Substitutions in a minibinder against ribosomal protein uL24

The target was uL24, a protein of the bacterial large ribosomal subunit. The site combined a small hydrophobic patch with several serines and a rim of arginine and lysine. An 84-residue minibinder faced it with two helices.

Target sequence: MSRMELGPSSAGLRKGDEVRVISGRDKGKTGRVLSIDPRTRRITVEHANIIKRHTRANPAKNIKGGVVERESPMAISNVMLVCPACAKHTRTGRKQMPDGTKVRVCRRCGTTLEK

Starting binder: GLSEEEKAELEKIIKPLDEILDALIEIIMAYYSRVDEIREELKKKGGKDKELKRKAREIEKIIRKMRKIKDRMWDFLDYLDALL

Backbone model:
């Protein structure tokens, strides 16, 4: 079966959403979305996919150098939104409001996901 | 773009696929939990139980197959969402 060609996607997620990692090494963890790159379909989640990063010392900038831990991007298909109303992981849907605007909704319970 | 009638028909397709995807994700997570249990039991036995090793490998193979299906369903549903 040929793989479908994929365009950019944020999967209806936004920075600050609470998400659950549903597969991979950090499966089961929840955290806030730190950033999304729709072009690469990658997402960075607080406290997930931690890697060590080496920083060179730079006394002129008051940088001591050493090893720091930082969240590394993961595939966006490995996370799902945790709905604040029903507390279950879900995909987001869209609903057109009477004024013509579209808002995100939880596909499980229908609550509006504003902000 | 799609007409309002076409969007309504598309939602009728999306809903059951969403339910299937949700169930598949729950199954994957349950299988991950089972593998974690087996690997803890292996550690208690010094890693020498050949039957437990084989069992863990078979479950991990199933997880990999289910993850491929999950990824394809996820991508398809994401594509359909973009049409709405």
């Amino acid at each position: 079966m040929s793989r479908m060609e994929l365009g950019p996607s944020s999967a209806g997620l936004r920075k600050g959403d609470e998400v659950r990692v549903i597969s991979g090494r950090d499966k089961g963890k929840t955290g806030r979305v730190l950033s999304i790159d729709p072009r690469t379909r990658r997402i960075t989640v607080e406290h997930a996919n931690i890697i060590k990063r080496h920083t060179r010392a730079n006394p002129a900038k008051n940088i001591k150098g050493g090893v720091v831990e930082r969240e590394s991007p993961m595939a966006i298909s490995n996370v799902m939104l945790v709905c604040p109303a029903c507390a279950k992981h879900t995909r987001t849907g869209r609903k057109q409001m009477p004024d013509g605007t579209k808002v995100r909704v939880c596909r499980r319970c229908g609550t509006t996901l504003e902000k | 773009g799609l007409s309002e009638e076409e969007k309504a028909e598309l939602e009728k397709i999306i809903k059951p696929l969403d339910e299937i995807l949700d169930a598949l994700i729950e199954i994957i997570m349950a299988y991950y939990s089972r593998v974690d249990e087996i690997r803890e039991e292996l550690k208690k036995k010094g890693g020498k139980d050949k039957e437990l090793k084989r069992k863990a490998r078979e479950i991990e193979k199933i997880i990999r197959k289910m993850r491929k299906i999950k990824d394809r369903m996820w991508d398809f549903l994401d594509y359909l969402d973009a049409l709405l």

All structures and binding outcomes here were computed, and none was measured. Each trial modified the reference, meaning the best design up to that point, and its substitutions were dropped unless described as kept. Target residues are labelled as such, and all others are the binder's.

Trial 1 was M29Q+D71S+D75I. M29 had rested on target I22, D71 had hydrogen-bonded to target S77, and D75 had touched target L6 and paired with target R41. The predicted hold was looser than the reference's. I75 still met target L6, but Q29 and S71 only grazed their partners, and both salt bridges to target R41 disappeared. These losses probably added up.

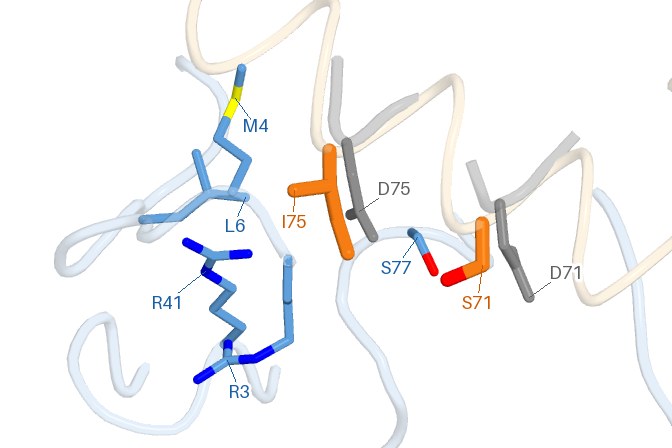
D75I and D71S near target L6, R41 and S77, with old side chains gray, new ones orange and target residues blue. These views use one predicted model apiece and draw its polar contacts as dashes; only those that persist from model to model count as bonds in the text.

Trial 2 was E11Y+K70L+W74Q. E11 had paired with target R107, K70 had hydrogen-bonded to target S77 and N78, and W74 had covered target A11, I76 and S77. Predicted binding was far inferior to the reference's. The binder could not be placed reliably, perhaps because polar anchors and aromatic packing were removed together.

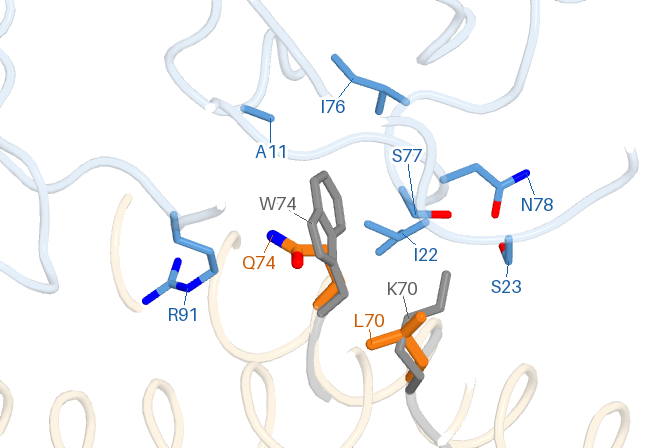
W74Q and K70L laid onto the earlier pose, near target A11, I76, S77 and N78.

Trial 3, K70S+D78E, changed the same lysine along with D78, which had bonded to target S9 and R41. The model suggested much looser binding. No dependable arrangement emerged, so contacts could not explain the result.

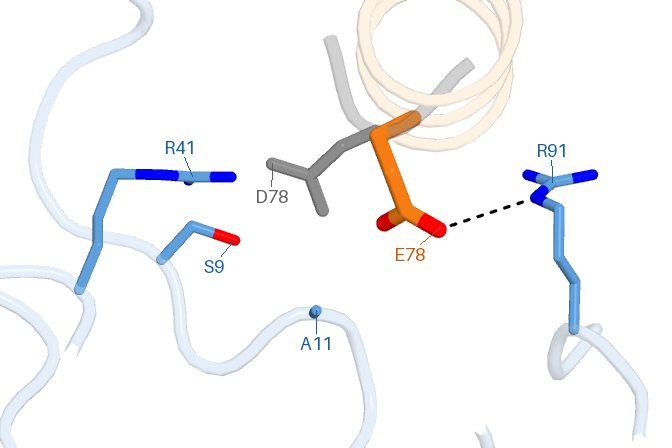
D78E near target S9 and R41.

Trial 4, K70S+D81S, again replaced the lysine, together with an aspartate that had bridged target R91 and R107. The computed hold was far looser, and the binder's position was uncertain. With K70 replaced in three poor variants, a long, positive side chain there plausibly mattered, though none isolated it.

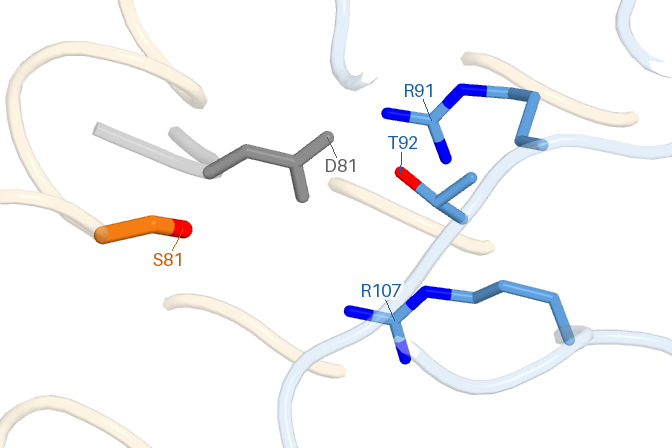
D81S near target R91 and R107.

Trial 5 was M29V+R67Q. M29 had lain against target I22, and R67 against target S23. The variant was predicted to bind far less well and had no trustworthy pose. Shorter side chains may have failed to reach the surface.

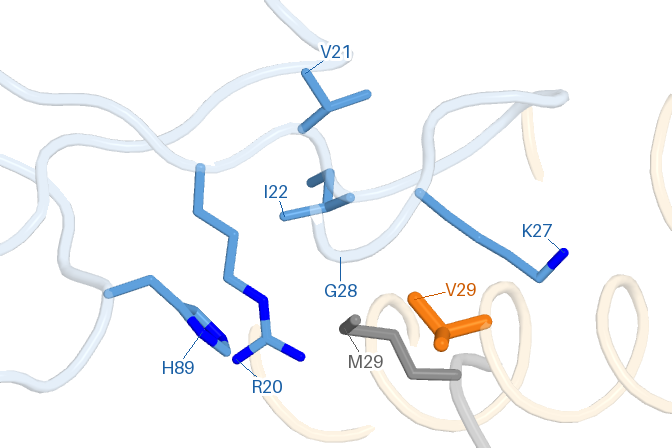
M29V near target R20, I22 and K27.

Trial 6 was E11M+L77V. E11 had formed a salt bridge with target R107, and L77 had leaned on target R91. The modeled complex suggested looser binding. M11 found no lasting partner and V77 only brushed target R91, so lost charge and shorter reach were the likely costs.

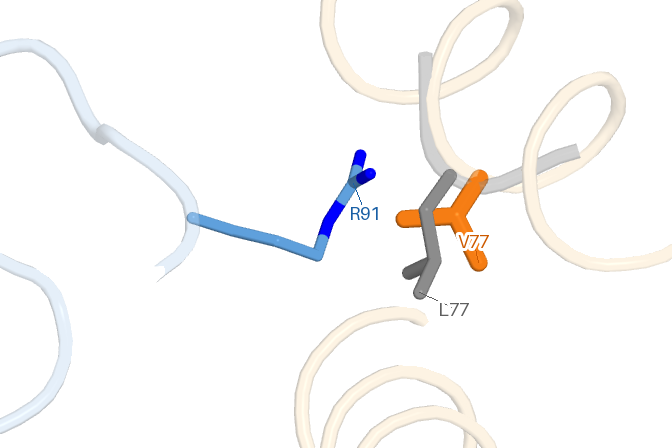
L77V beside target R91.

Trial 7 was D36L+F76A+L77V. D36 had paired with target K27, F76 had skimmed target M4, and L77 had met target R91. The predicted hold was much looser, with no reliable placement. Removing the salt bridge may have compounded the loss of hydrophobic bulk.

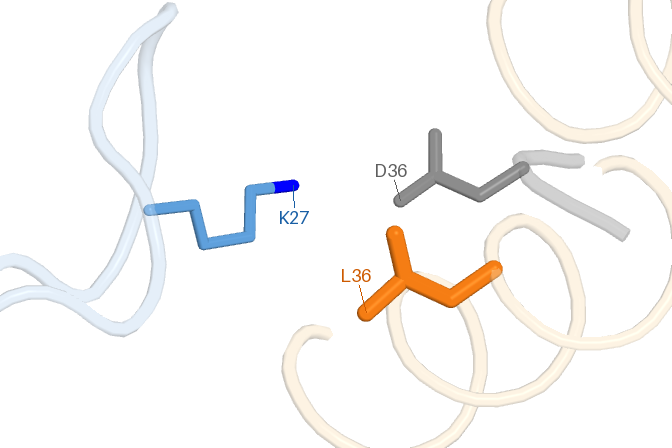
D36L beside target K27.

Trial 8, D22Y, replaced a first-helix aspartate that had paired with target R108. Predicted binding was superior to the reference's, and D22Y was kept. The tyrosine packed against target M80, T90 and R108 and hydrogen-bonded to target T90 and the backbone of target R91. A broad ring with a polar tip apparently offered more than the salt bridge had.

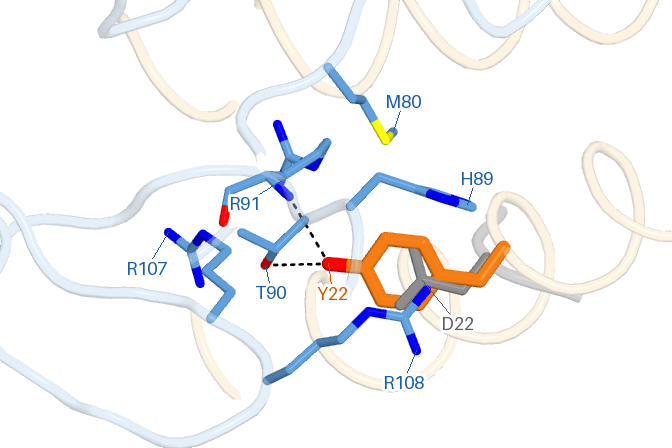
D22Y near target M80, T90, R91 and R108.

Trial 9 was R72G+L77E+D78H. R72 had grazed target M1, L77 had rested on target R91, and D78 had bonded to target S9 and R41. The model indicated much looser binding. E77 paired with target R91 and R107 and H78 retained target S9, but E11 and D18 each lost a salt bridge. E77 may simply have competed for their arginines, while G72, which made no steady contact, may have destabilized the second helix.

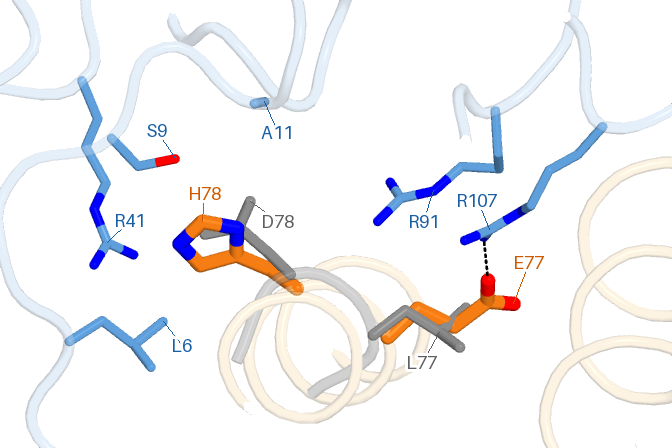
D78H and L77E near target S9, R41, R91 and R107.

Trial 10 was R67K+W74M. R67 had touched target S23, and W74 had covered target A11, I76 and S77. The predicted hold stayed about as it was, and the reference stood. K67 still met target S23, while M74 and D78 turned to target R91. Such gains seemingly offset losses that included Y22's contact with target M80.

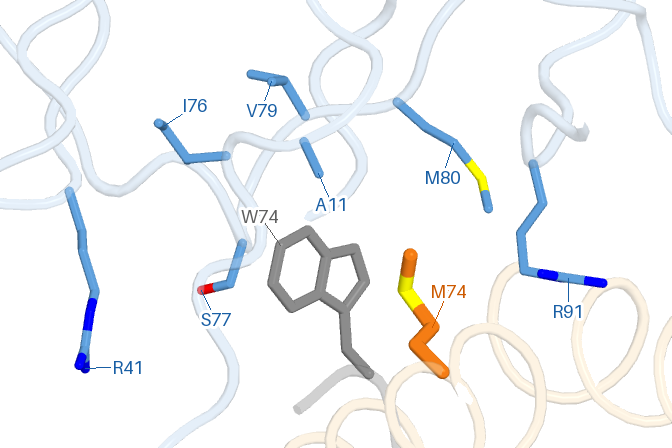
W74M near target A11, I76, S77 and R91.

Trial 11, W74F+L77W, changed the same tryptophan and the leucine lying on target R91. Computed binding was far inferior. F74 preserved the old packing partners and both rings touched target R91, but D18 and D81 lost their salt bridges to it, although D78 gained one. The rings probably disturbed how that arginine sat among the acids.

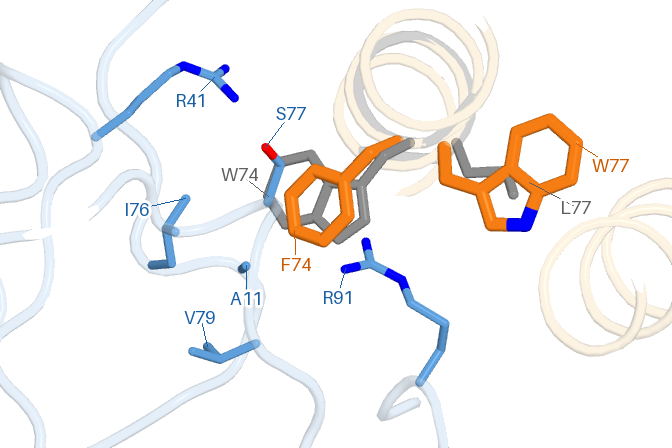
W74F and L77W near target I76, S77 and R91.

Trial 12, I14A, shortened a first-helix residue in only glancing contact with target R91 and R107. The modeled complex suggested much looser binding. A14 had no stable target contact, and L77 gained a backbone hydrogen bond to target R91. These small shifts did not explain the large drop, though I14 may have supported the binder's fold or nearby salt bridges.

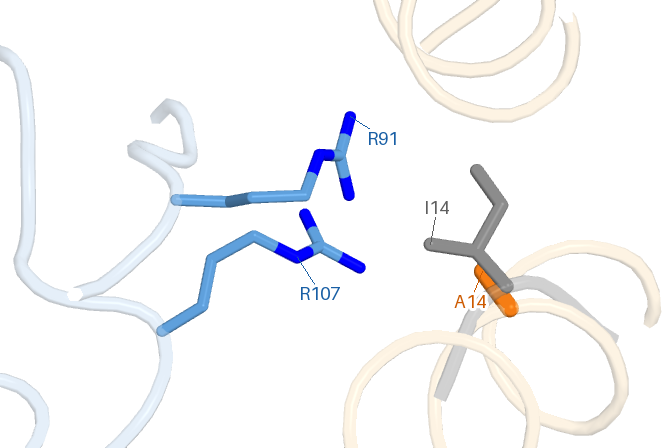
I14A near target R91 and R107.

Trial 13 was Y32E+K70R. Y32 had lain on target S23 and K27 and bonded to the backbone of target G24. In this reference, K70 had hydrogen-bonded to target S23, S77 and N78. The predicted hold was tighter, and both substitutions were kept. E32 preserved the tyrosine's contacts and added a hydrogen bond to target S23, whereas R70 made only light contact. W74 moved onto target I22, M80 and R91. Either the added bond or this new hydrophobic seat could have supplied the gain.

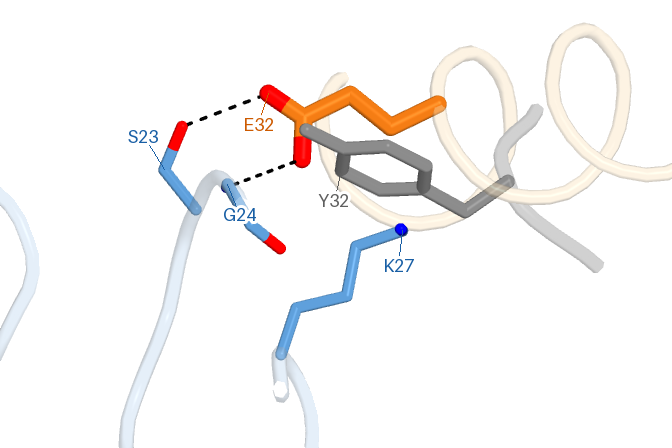
Y32E near target S23, G24 and K27.

Trial 14, D81L, replaced the aspartate bridging target R91 and R107. Predicted binding was inferior to the reference's. L81 lay against target R107, but nonpolar contact apparently could not make up for two salt bridges.

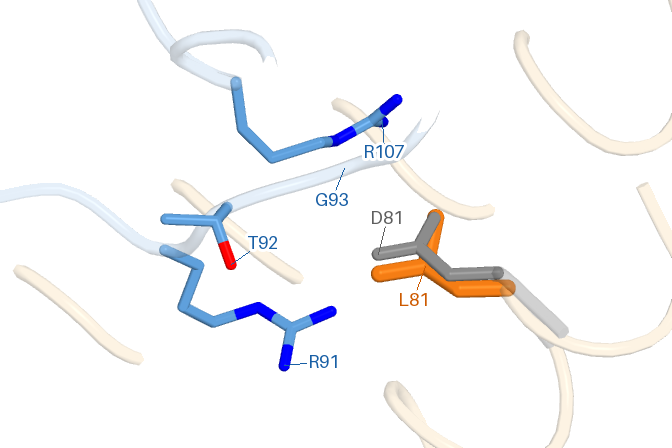
D81L near target R91 and R107.

Trial 15 was E32R+W74R+D78T. E32 had engaged target S23, G24 and K27, W74 had sat on target I22, M80 and R91, and D78 had by then paired with target R91. The model pointed to much looser binding. R32 retained only target K27, R74 shifted to target S77, and T78 scarcely reached target R91. Added positive charge likely suited this basic surface poorly, and the hydrophobic patch lost its aromatic cover.

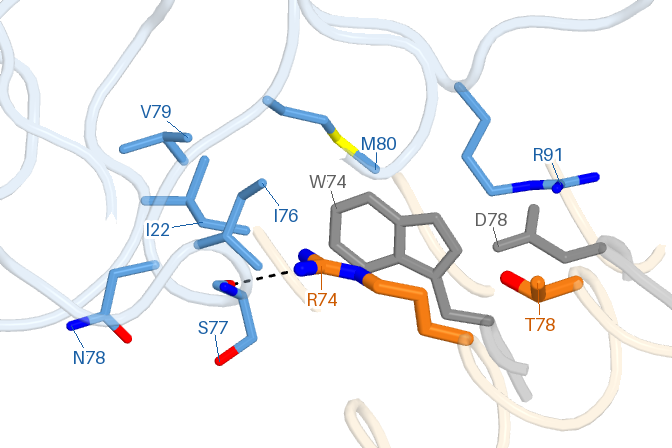
W74R and D78T near target I22, S77, M80 and R91.

Trial 16 was I14Q+D78W. I14 had grazed target R91 and R107, and D78 had paired with target R91. The computed hold was far looser. W78 reached target G7, P8 and A11, and Q14 hydrogen-bonded to target R107, which lost its salt bridges with E11 and D18. The new contacts were probably a poor trade for the charge pairs.

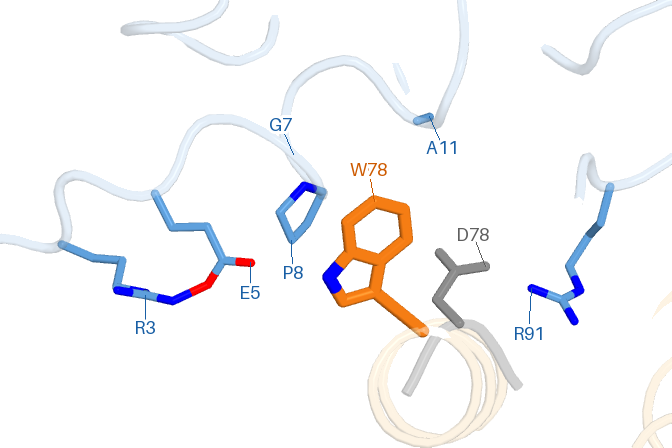
D78W near target G7, P8, A11 and R91.

Trial 17 was W74M alone, replacing the ring seated on target I22, M80 and R91. The variant was predicted to bind less well. M74 only skimmed target I22, S77 and M80, while D18 lost its bond to target R107, as did E26 to target H89. The contrast with trial 10 suggested that tryptophan mattered more once on the hydrophobic patch, although that trial had also included R67K.

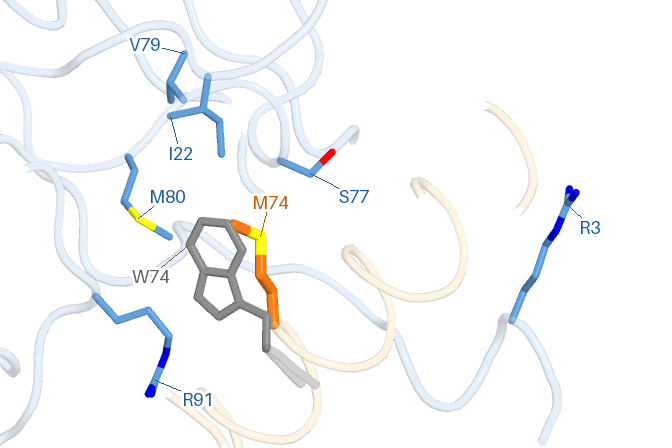
W74M near target I22, S77 and M80.

Trial 18 was R67I+D75E+D78E. R67 had hydrogen-bonded to target S23, D75 had brushed target R3 and M4, and D78 had paired with target R91. The modeled complex suggested tighter binding, and all three were kept. I67 hardly met target S23, but E75 lay on target L6 and G7, and E78 touched target P8 and hydrogen-bonded to target S9. R70 gained hydrogen bonds to target S77, while D18 lost its bridge to target R107. The longer acids plausibly reached the target's N-terminal loop better, though no substitution was isolated. D78E had fared badly alongside K70S in trial 3, so its value may have depended on its neighbors.

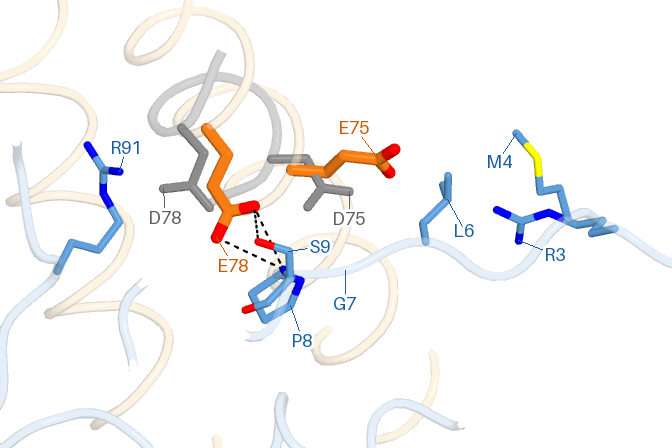
D78E and D75E near target L6, G7, P8 and S9.

The best design overall carried D22Y+Y32E+R67I+K70R+D75E+D78E and was predicted to bind far better than the start, with a confidently modeled interface.

Final binder: GLSEEEKAELEKIIKPLDEILYALIEIIMAYESRVDEIREELKKKGGKDKELKRKAREIEKIIRKMIKIRDRMWEFLEYLDALL

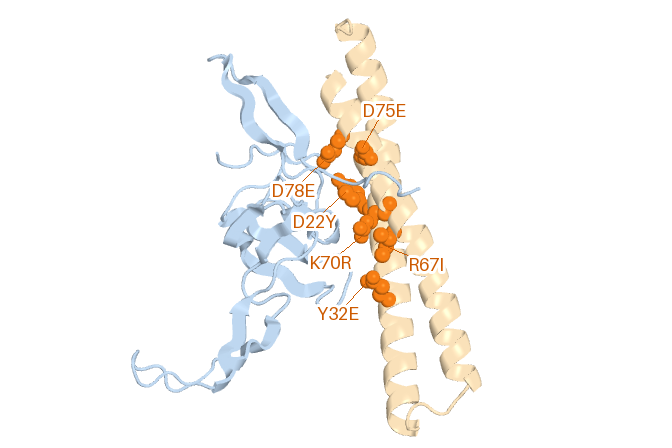
The final complex, with the target pale blue, the binder pale orange and side chains that differ from the start as orange spheres.

The predictions favored a hydrophobic center surrounded by acids. At the center, Y22, I25, M29 and W74 covered target I22 and M80, and single substitutions supported tyrosine at 22 and tryptophan at 74. Target R91 and R107 were best served by acids at 11, 18 and 81, with isoleucine at 14 and leucine at 77 alongside. At the other end, E32 and D36 engaged the loop bearing target S23 and K27. Combined substitutions also pointed to a long, positive hydrogen-bond donor at 70 for target S77, and to glutamates at 75 and 78 for the target's N-terminal loop. The predictions disfavored trimming I14, removing the acids that held target R91 and R107, crowding those arginines with extra rings or competing partners, and placing arginines at 32 and 74.